Scientist: The target is a DUF2442 domain-containing protein from the Terrabacteria group, or possibly one domain of it: MYIIDGIAYAGEQKPALRVSGVRPLDDFRLWVRFSTGETKIFDCKPLFKLPIFAPLRTPETFHSVYIDYGVVTWMGGTIDIAPETLYDGGAPVQEASPA

The starting antibody Fv, with its heavy chain (HC) and light chain (LC) each numbered sequentially, is: VH: QVQLVQSGAEVKKPGASVKVSCKASGYTFTDYFIHWVRQAPGQGLEWMGRIYPGAGAAKYAPRLQDRVTMTRDTSTSTVYMELSSLRSEDTAVYYCAREKDDADGMDYWGQGTTVTVSS VL: DVVMTQSPLSLPVTLGQPASISCKSSQSLQDSYGVSYLNWFQQRPGQSPRRLIYEASKRASGVPDRFSGSGSGTDFTLKISRVEAEDVGVYYCMQSYTGPETFGQGTRLEIK

Backbone model:
């Protein structure tokens, strides 16, 4: 439930940010496009210290990344990364999506 | 150039399964979602689910999730939709459609596959 | 599931006159950067659907500029500034903000 101009509406507050494109790169990096139109390169290696992300050390698993309604996801939903994490930790890039 | 070519019409009895194929050409198969959408005679469009061929990951409409399976074969650039436990209500034209990214909508559609479920 | 409601369901129009189709969603389709995940499709008799509009207002490649989409959040409109004979068909809105994707009921446009 949310309120606009004193009127209550059904539904939840919408997410602040969505990922619109993702591509796995070499060396456990992701190319990421956001709903803002911005693109960034995100290095996943620092995350591997956390047990929940350890399966991504397997290259086949890492390369099976996809988007689940704006969220970067692996393993059918078992592993995901918040869009804000990718945005805050990514380095800007000028190039189009890698082939 | 971009083409999605679907398998031919099927006639099935209630309780059977059907598997419809969608062969993609003219683009990088693993970079685009493939959606399945069906349309019963004289009715509107119903989304069934989507698959990301690069990962083989699929998401299904909750109404159908117990009966639908989507798979792909990257060597032939083909996706498959299998619907089991068929009922007369499943009589419809089944379409595949591609989508580049999460926000771009379904830009190219297959020609449709008619599935008829009758006694 | 997000419910998409179209009106009118039947739209007879005189050639050369404007047409307008409304689509309302049961929840906001808009993200924090103002992108509304609302699509419009055209299905001519006997054909597969064709994308007209994505992100509420962006025309797909090859779609004539007499088609325009507007609206945000929960209220959306497809307009045809001057209806031509080739515009006969059924028009669907669809939300792609959250799964499952859901369509409106369709609006049948006919020439009277």
């Amino acid at each position: 439930m949310y309120i606009i101009d004193g009127i209550a509406y059904a539904g939840e507050q919408k997410p602040a940010l969505r990922v619109s494109g993702v591509r796995p790169l070499d060396d456990f990096r992701l190319w990421v496009r956001f709903s803002t139109g911005e693109t960034k390169i995100f290095d996943c290696k620092p995350l591997f210290k956390l047990p929940i992300f350890a399966p991504l050390r397997t290259p086949e698993t890492f390369h099976s990344v996809y988007i689940d309604y704006g969220v970067v996801t692996w393993m059918g939903g078992t592993i995901d990364i918040a869009p804000e994490t990718l945005y805050d930790g990514g380095a800007p890039v000028q190039e189009a999506s890698p082939a | 150039q971009v083409q999605l070519v679907q398998s031919g019409a099927e006639v099935k009895k209630p309780g059977a399964s059907v598997k419809v194929s969608c062969k993609a050409s003219g683009y990088t198969f693993t970079d685009y979602f493939i959606h399945w959408v069906r349309q019963a005679p004289g009715q509107g469009l119903e989304w069934m689910g989507r698959i990301y061929p690069g990962a083989g990951a699929a998401k299904y409409a909750p109404r159908l999730q117990d009966r639908v399976t989507m798979t792909r074969d990257t060597s032939t650039s083909t996706v498959y939709m299998e619907l089991s436990s068929l009922r007369s209500e499943d009589t419809a034209v089944y379409y595949c459609a591609r989508e580049k990214d999460d926000a771009d909508g379904m830009d190219y559609w297959g020609q449709g596959t008619t599935v008829t479920v009758s006694s | 599931d997000v419910v998409m409601t179209q009106s009118p369901l039947s739209l007879p129009v005189t050639l050369g006159q404007p047409a307008s189709i409304s689509c309302k969603s049961s929840q906001s389709l808009q993200d924090s950067y103002g992108v509304s995940y609302l699509n419009w499709f055209q299905q001519r008799p006997g054909q597969s659907p064709r994308r007209l509009i994505y992100e509420a207002s962006k025309r797909a490649s090859g779609v004539p500029d007499r088609f325009s989409g507007s609206g945000s959040g929960t209220d959306f409109t497809l307009k045809i500034s001057r209806v031509e004979a080739e515009d006969v068909g059924v028009y669907y809105c669809m939300q792609s903000y959250t799964g499952p994707e859901t369509f409106g009921q369709g609006t049948r446009l006919e020439i009277k």

How does it sit?

Colleague: The structures and binding effects may be plausible, but all are computed, not measured. HC CDR2 lies against target S64, Y66, D68 and Y69, with LC E101 also meeting Y69. Aspartates in HC CDR1 and CDR3 pair with target R18, R23 and R33, while LC loops cover target A16 to R18, S35 and T36.

Scientist: What does LC E101→V, in CDR3, do?

Colleague: It is predicted to weaken binding greatly. The glutamate rests against target Y69 and hydrogen-bonds to it. Valine's side chain cannot make that bond, which may be why the mutant has no reliable pose.

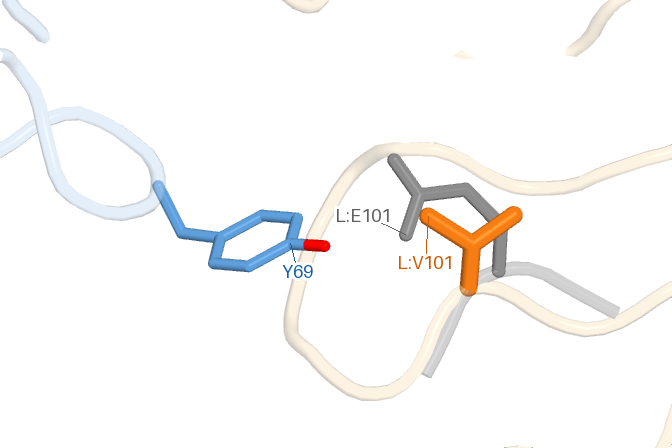
LC E101→V beside target Y69, with the old side chain gray, the new one orange and the target blue. The close-ups each come from a single predicted structure, whose polar contacts are dashed; the text counts only contacts that most of the models share.

Scientist: And HC D102→R with LC Y33→A and Y97→R?

Colleague: Predicted binding is far weaker, and the placement is uncertain. Originally HC D102 forms a salt bridge with target R18, LC Y97 leans on R18, and LC Y33 touches target L17 and T36. New arginines could repel R18, though no mutation can be blamed individually.

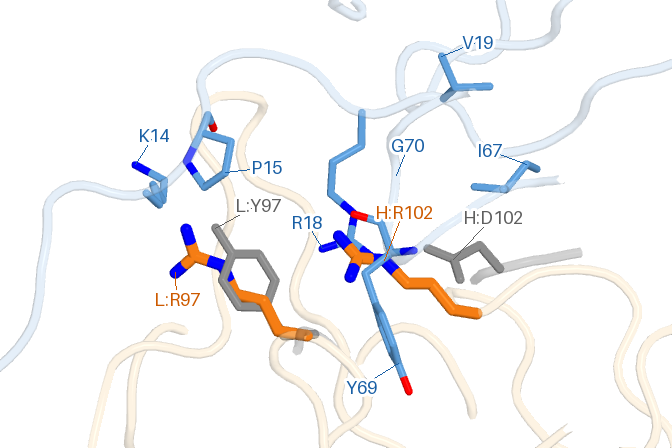
HC D102→R and LC Y97→R laid onto the earlier pose, near target R18, I67 and Y69.

Scientist: What about HC D101→Q, in CDR3?

Colleague: Predicted binding is about the same, so the starting design stays. Salt bridges to target R23 and R33 give way to a hydrogen bond with the target I67 backbone, and LC D31 settles against target R18. The gains may offset the losses.

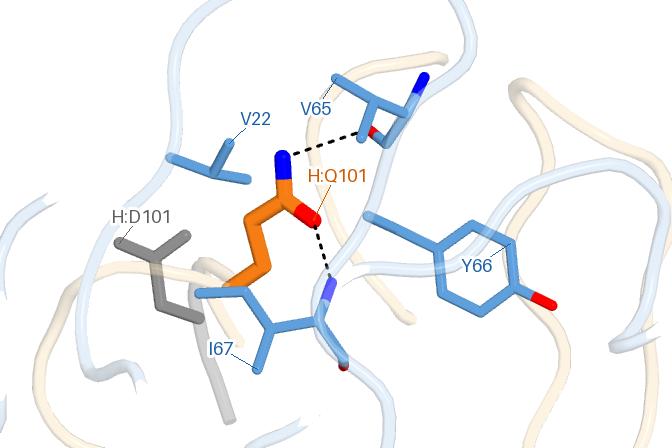
HC D101→Q near target V22, Y66 and I67, with the old binder laid onto the new pose.

Scientist: How does LC Y37→W, in CDR1, fare?

Colleague: It is far inferior by the score. Tyrosine lies against target R18, and the bulkier indole may not fit there, but there is no dependable pose to confirm that.

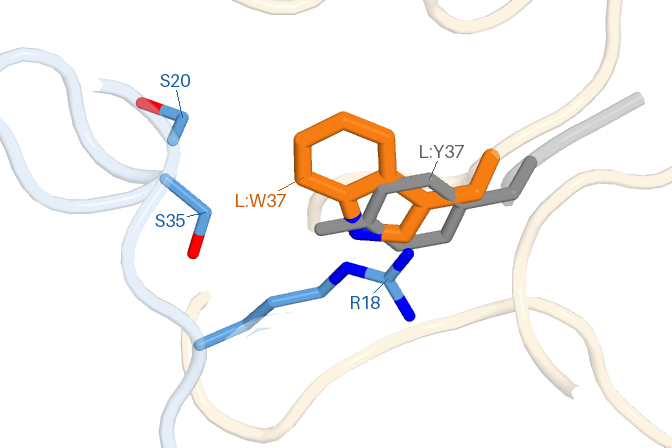
LC Y37→W with target R18, S20 and S35.

Scientist: Take HC D31→S and K100→E with LC Y97→F.

Colleague: Together they are predicted to weaken binding sharply, leaving the pose unresolved. HC D31 gives up the charge that pairs with target R23, HC K100 reverses a positive charge near that arginine, and LC Y97 loses its hydroxyl beside target R18. Any relief of repulsion seems outweighed.

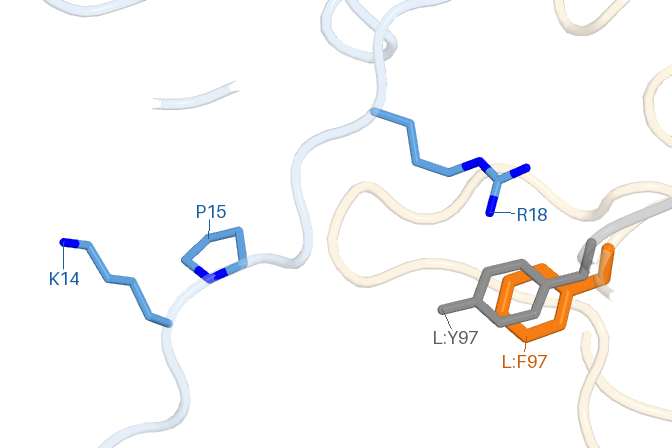
LC Y97→F with target K14, P15 and R18.

Scientist: And LC G99→A, in CDR3?

Colleague: Predicted binding is stronger, making this the best design so far. Glycine only grazes target Y69, whereas alanine sits against it. The added methyl probably fills a small gap beside the ring.

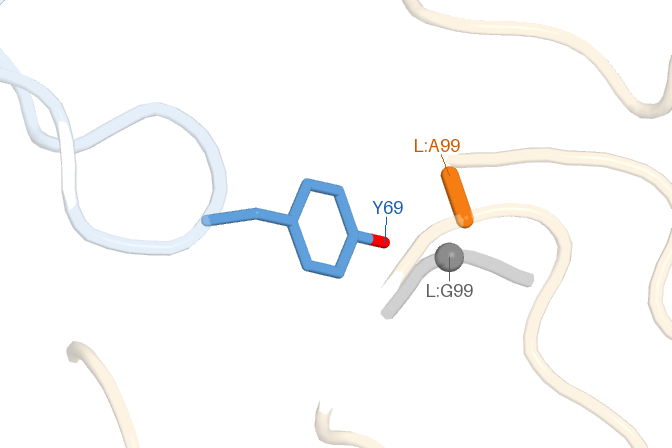
LC G99→A beside target Y69.

Scientist: On that background, what does HC K100→L do?

Colleague: It is roughly level by the score and is not kept. Neither lysine nor leucine holds a lasting target contact from this CDR3 position here, which may explain the indifference.

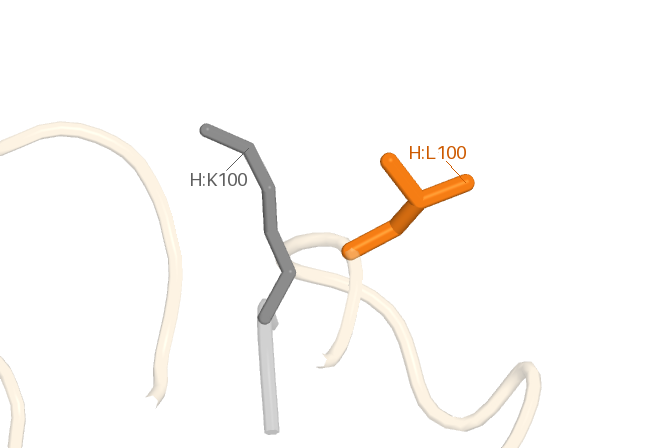
HC K100→L, with no target residue close enough to draw.

Scientist: What about LC Y97→F, A99→G and E101→V together?

Colleague: Predicted binding is much weaker, with no trustworthy pose. The mutant removes both the methyl and the carboxylate that meet target Y69, plus a hydroxyl near target R18. Since LC E101→V is damaging alone in the starting design, it may account for much of this.

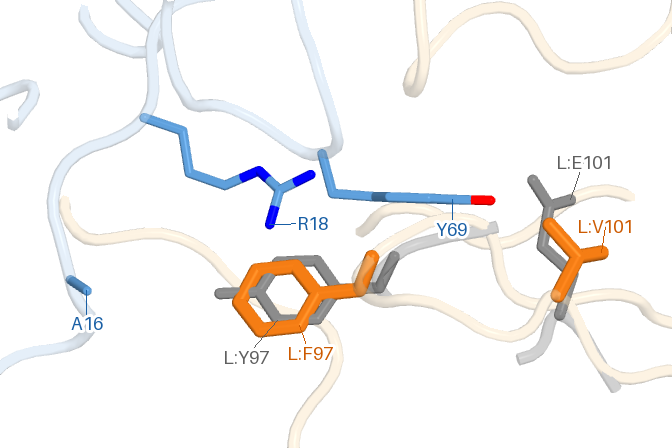
LC Y97→F and E101→V with target A16, R18 and Y69.

Scientist: And LC Y97→P by itself?

Colleague: That is predicted to weaken binding. This CDR3 tyrosine holds target R18 through packing and a backbone hydrogen bond, while proline only brushes target R18 and Y69. HC D102 gains contact with target I67, apparently too little to compensate.

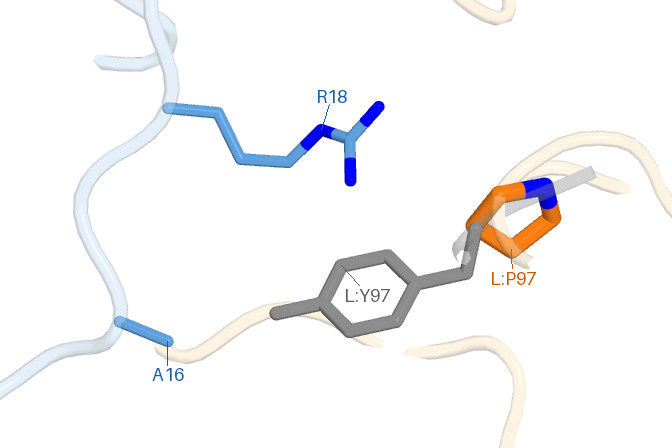
LC Y97→P near target A16 and R18.

Scientist: How about HC R50→Y, in CDR2?

Colleague: The mutant is inferior by the score. In the best design so far, arginine lies against target Y69 and hydrogen-bonds to both Y69 and the target I67 backbone. A rigid tyrosine probably cannot bridge them, although its placement is uncertain.

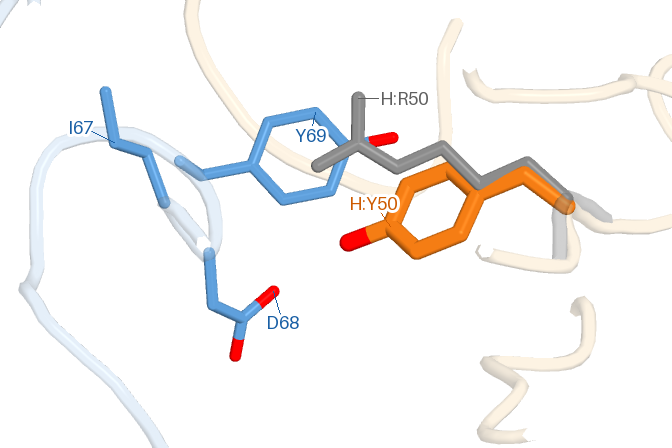
HC R50→Y laid onto the earlier pose, beside target I67, D68 and Y69.

Scientist: What happens with LC E101→R?

Colleague: Predicted binding is far weaker, and no clear pose emerges. Arginine replaces a hydrogen-bond acceptor at target Y69 with a longer, positively charged donor, which seems a poor partner here.

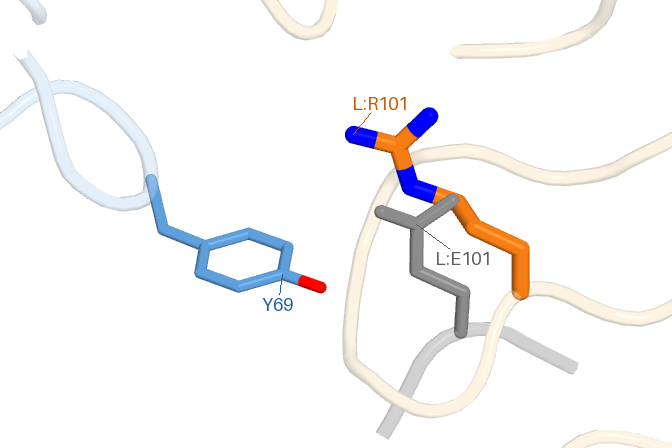
LC E101→R beside target Y69.

Scientist: And HC F33→V and A57→H with LC E101→V?

Colleague: They are predicted to weaken binding severely. HC F33 and A57 both touch target Y66, so shrinking one and enlarging the other could spoil that fit. However, the new pose is unreliable, and losing the LC glutamate's bond to target Y69 might suffice.

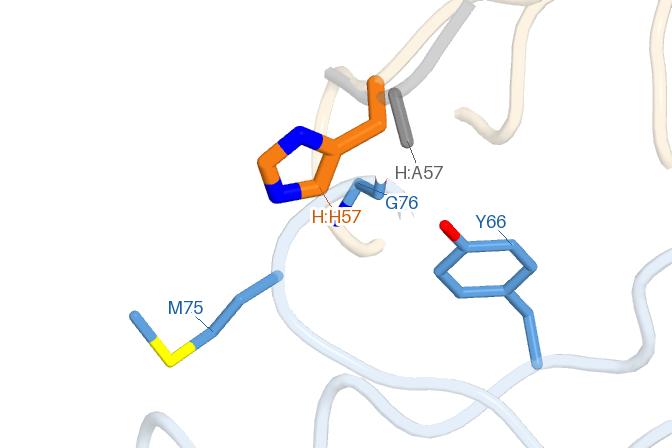
HC A57→H with target Y66, M75 and G76.

Scientist: What about HC Y52→K and K100→L with LC D31→T?

Colleague: This mutant is superior by the score, and all three mutations carry forward. HC K52 keeps the tyrosine's contact with target Y66 and adds a hydrogen bond to the target V65 backbone, as suits a long chain tipped with an amine. HC L100 now reaches target R23, and LC T31 rests on target S35, which aspartate only skims. HC D101 also gains a salt bridge to target R23, and HC D102 contact with target I67. The leucine alone makes little difference, but the credit here cannot be divided.

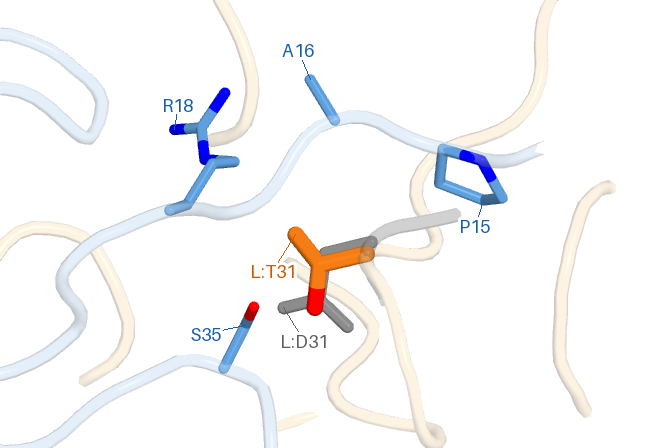
LC D31→T with target P15, A16, R18 and S35.

Scientist: And LC Y33→G, in CDR1?

Colleague: It is predicted to strengthen binding and joins the best design so far. Tyrosine's packing against target T36 mostly disappears, and HC D101 loses contact with target I67. However, neighbouring LC S32 gains a backbone-to-backbone hydrogen bond with target A16 and a hydrogen bond to target S35. Glycine may let the loop settle more closely.

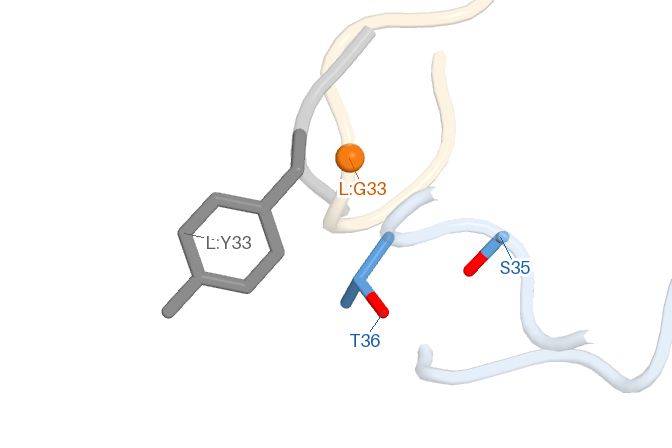
LC Y33→G beside target S35 and T36.

Scientist: Take HC K59→M with LC Y37→Q and Y97→V.

Colleague: Predicted binding is much weaker. Methionine still touches target Y69 but lacks lysine's salt bridge to target D68. Both new LC residues hydrogen-bond to target R18, valine through the backbone, yet the tyrosines' packing is gone. HC R50 also loses its bond to target Y69, and LC T31 its contact with target S35. Any of these losses could contribute.

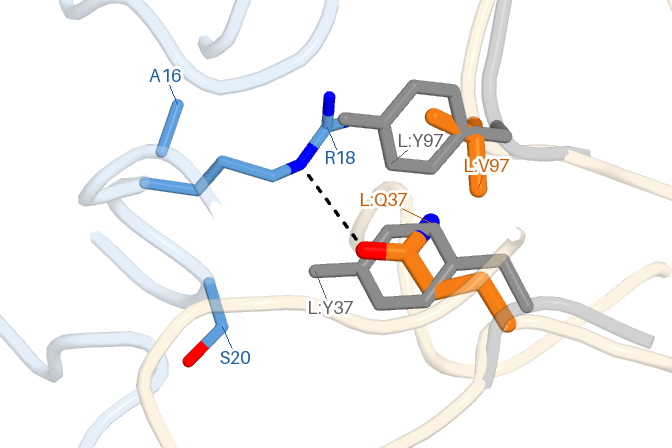
LC Y97→V and Y37→Q with target A16, R18 and S20.

Scientist: What does LC E101→W do?

Colleague: By the score it is far inferior, and it cannot be placed with confidence. Like valine and arginine, tryptophan lacks the carboxylate that bonds to target Y69, suggesting that bulk is no substitute for that group.

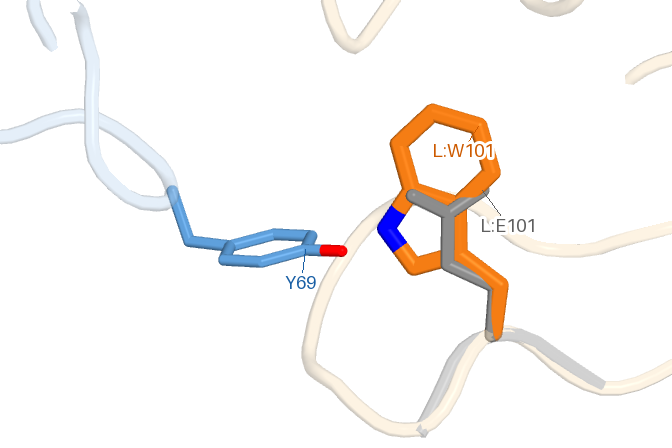
LC E101→W laid onto the earlier pose, beside target Y69.

Scientist: And LC T31→L, in CDR1?

Colleague: It is predicted to weaken binding. Threonine touches target R18 and S35, whereas leucine lies along target A16, L17 and R18. LC V35 and HC K52 gain hydrogen bonds to the target backbone, and HC L100 meets target R23. But LC S32 loses its bonds to target A16 and S35, and LC Y37 leaves target R18. The larger side chain may displace the loop.

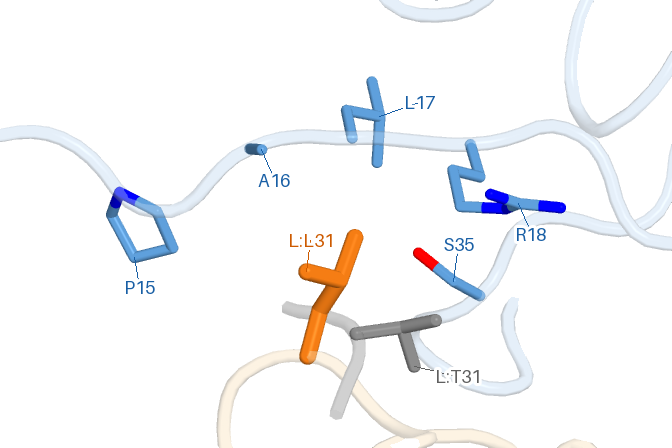
LC T31→L with target A16, L17, R18 and S35.

Scientist: Which design is best overall?

Colleague: The one carrying HC Y52→K and K100→L with LC D31→T, Y33→G and G99→A. Its predicted binding is far stronger than the starting design's, and its modelled interface is moderately confident. Its sequence is: VH: QVQLVQSGAEVKKPGASVKVSCKASGYTFTDYFIHWVRQAPGQGLEWMGRIKPGAGAAKYAPRLQDRVTMTRDTSTSTVYMELSSLRSEDTAVYYCARELDDADGMDYWGQGTTVTVSS VL: DVVMTQSPLSLPVTLGQPASISCKSSQSLQTSGGVSYLNWFQQRPGQSPRRLIYEASKRASGVPDRFSGSGSGTDFTLKISRVEAEDVGVYYCMQSYTAPETFGQGTRLEIK

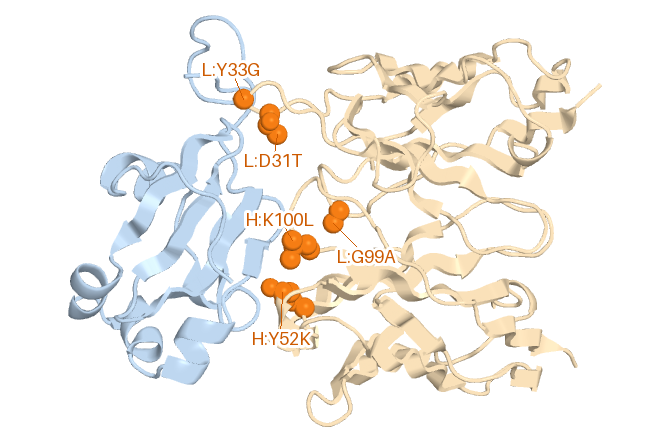
The whole final complex, with the target pale blue, the binder pale orange and side chains that differ from the start as orange spheres.

Scientist: So what does this target want from a binder?

Colleague: The predictions favor surrounding target Y69 with glutamate at LC 101, a small methyl group at LC 99 and hydrogen-bonding arginine at HC 50. At target R18, they favor tyrosines at LC 37 and 97. They also support keeping HC D102 opposite target R18, HC K59 opposite target D68, and HC F33, K52 and A57 around target Y66, though that evidence comes only from combined mutations. Near target A16 and S35, they prefer compact residues, threonine at LC 31 and glycine at LC 33, which appear to let LC S32 form its hydrogen bonds.

HC 100 and 101 look more tolerant. The changes to avoid are replacing LC E101, stripping the aromatic packing from target R18, and adding bulk at LC 31 or 37.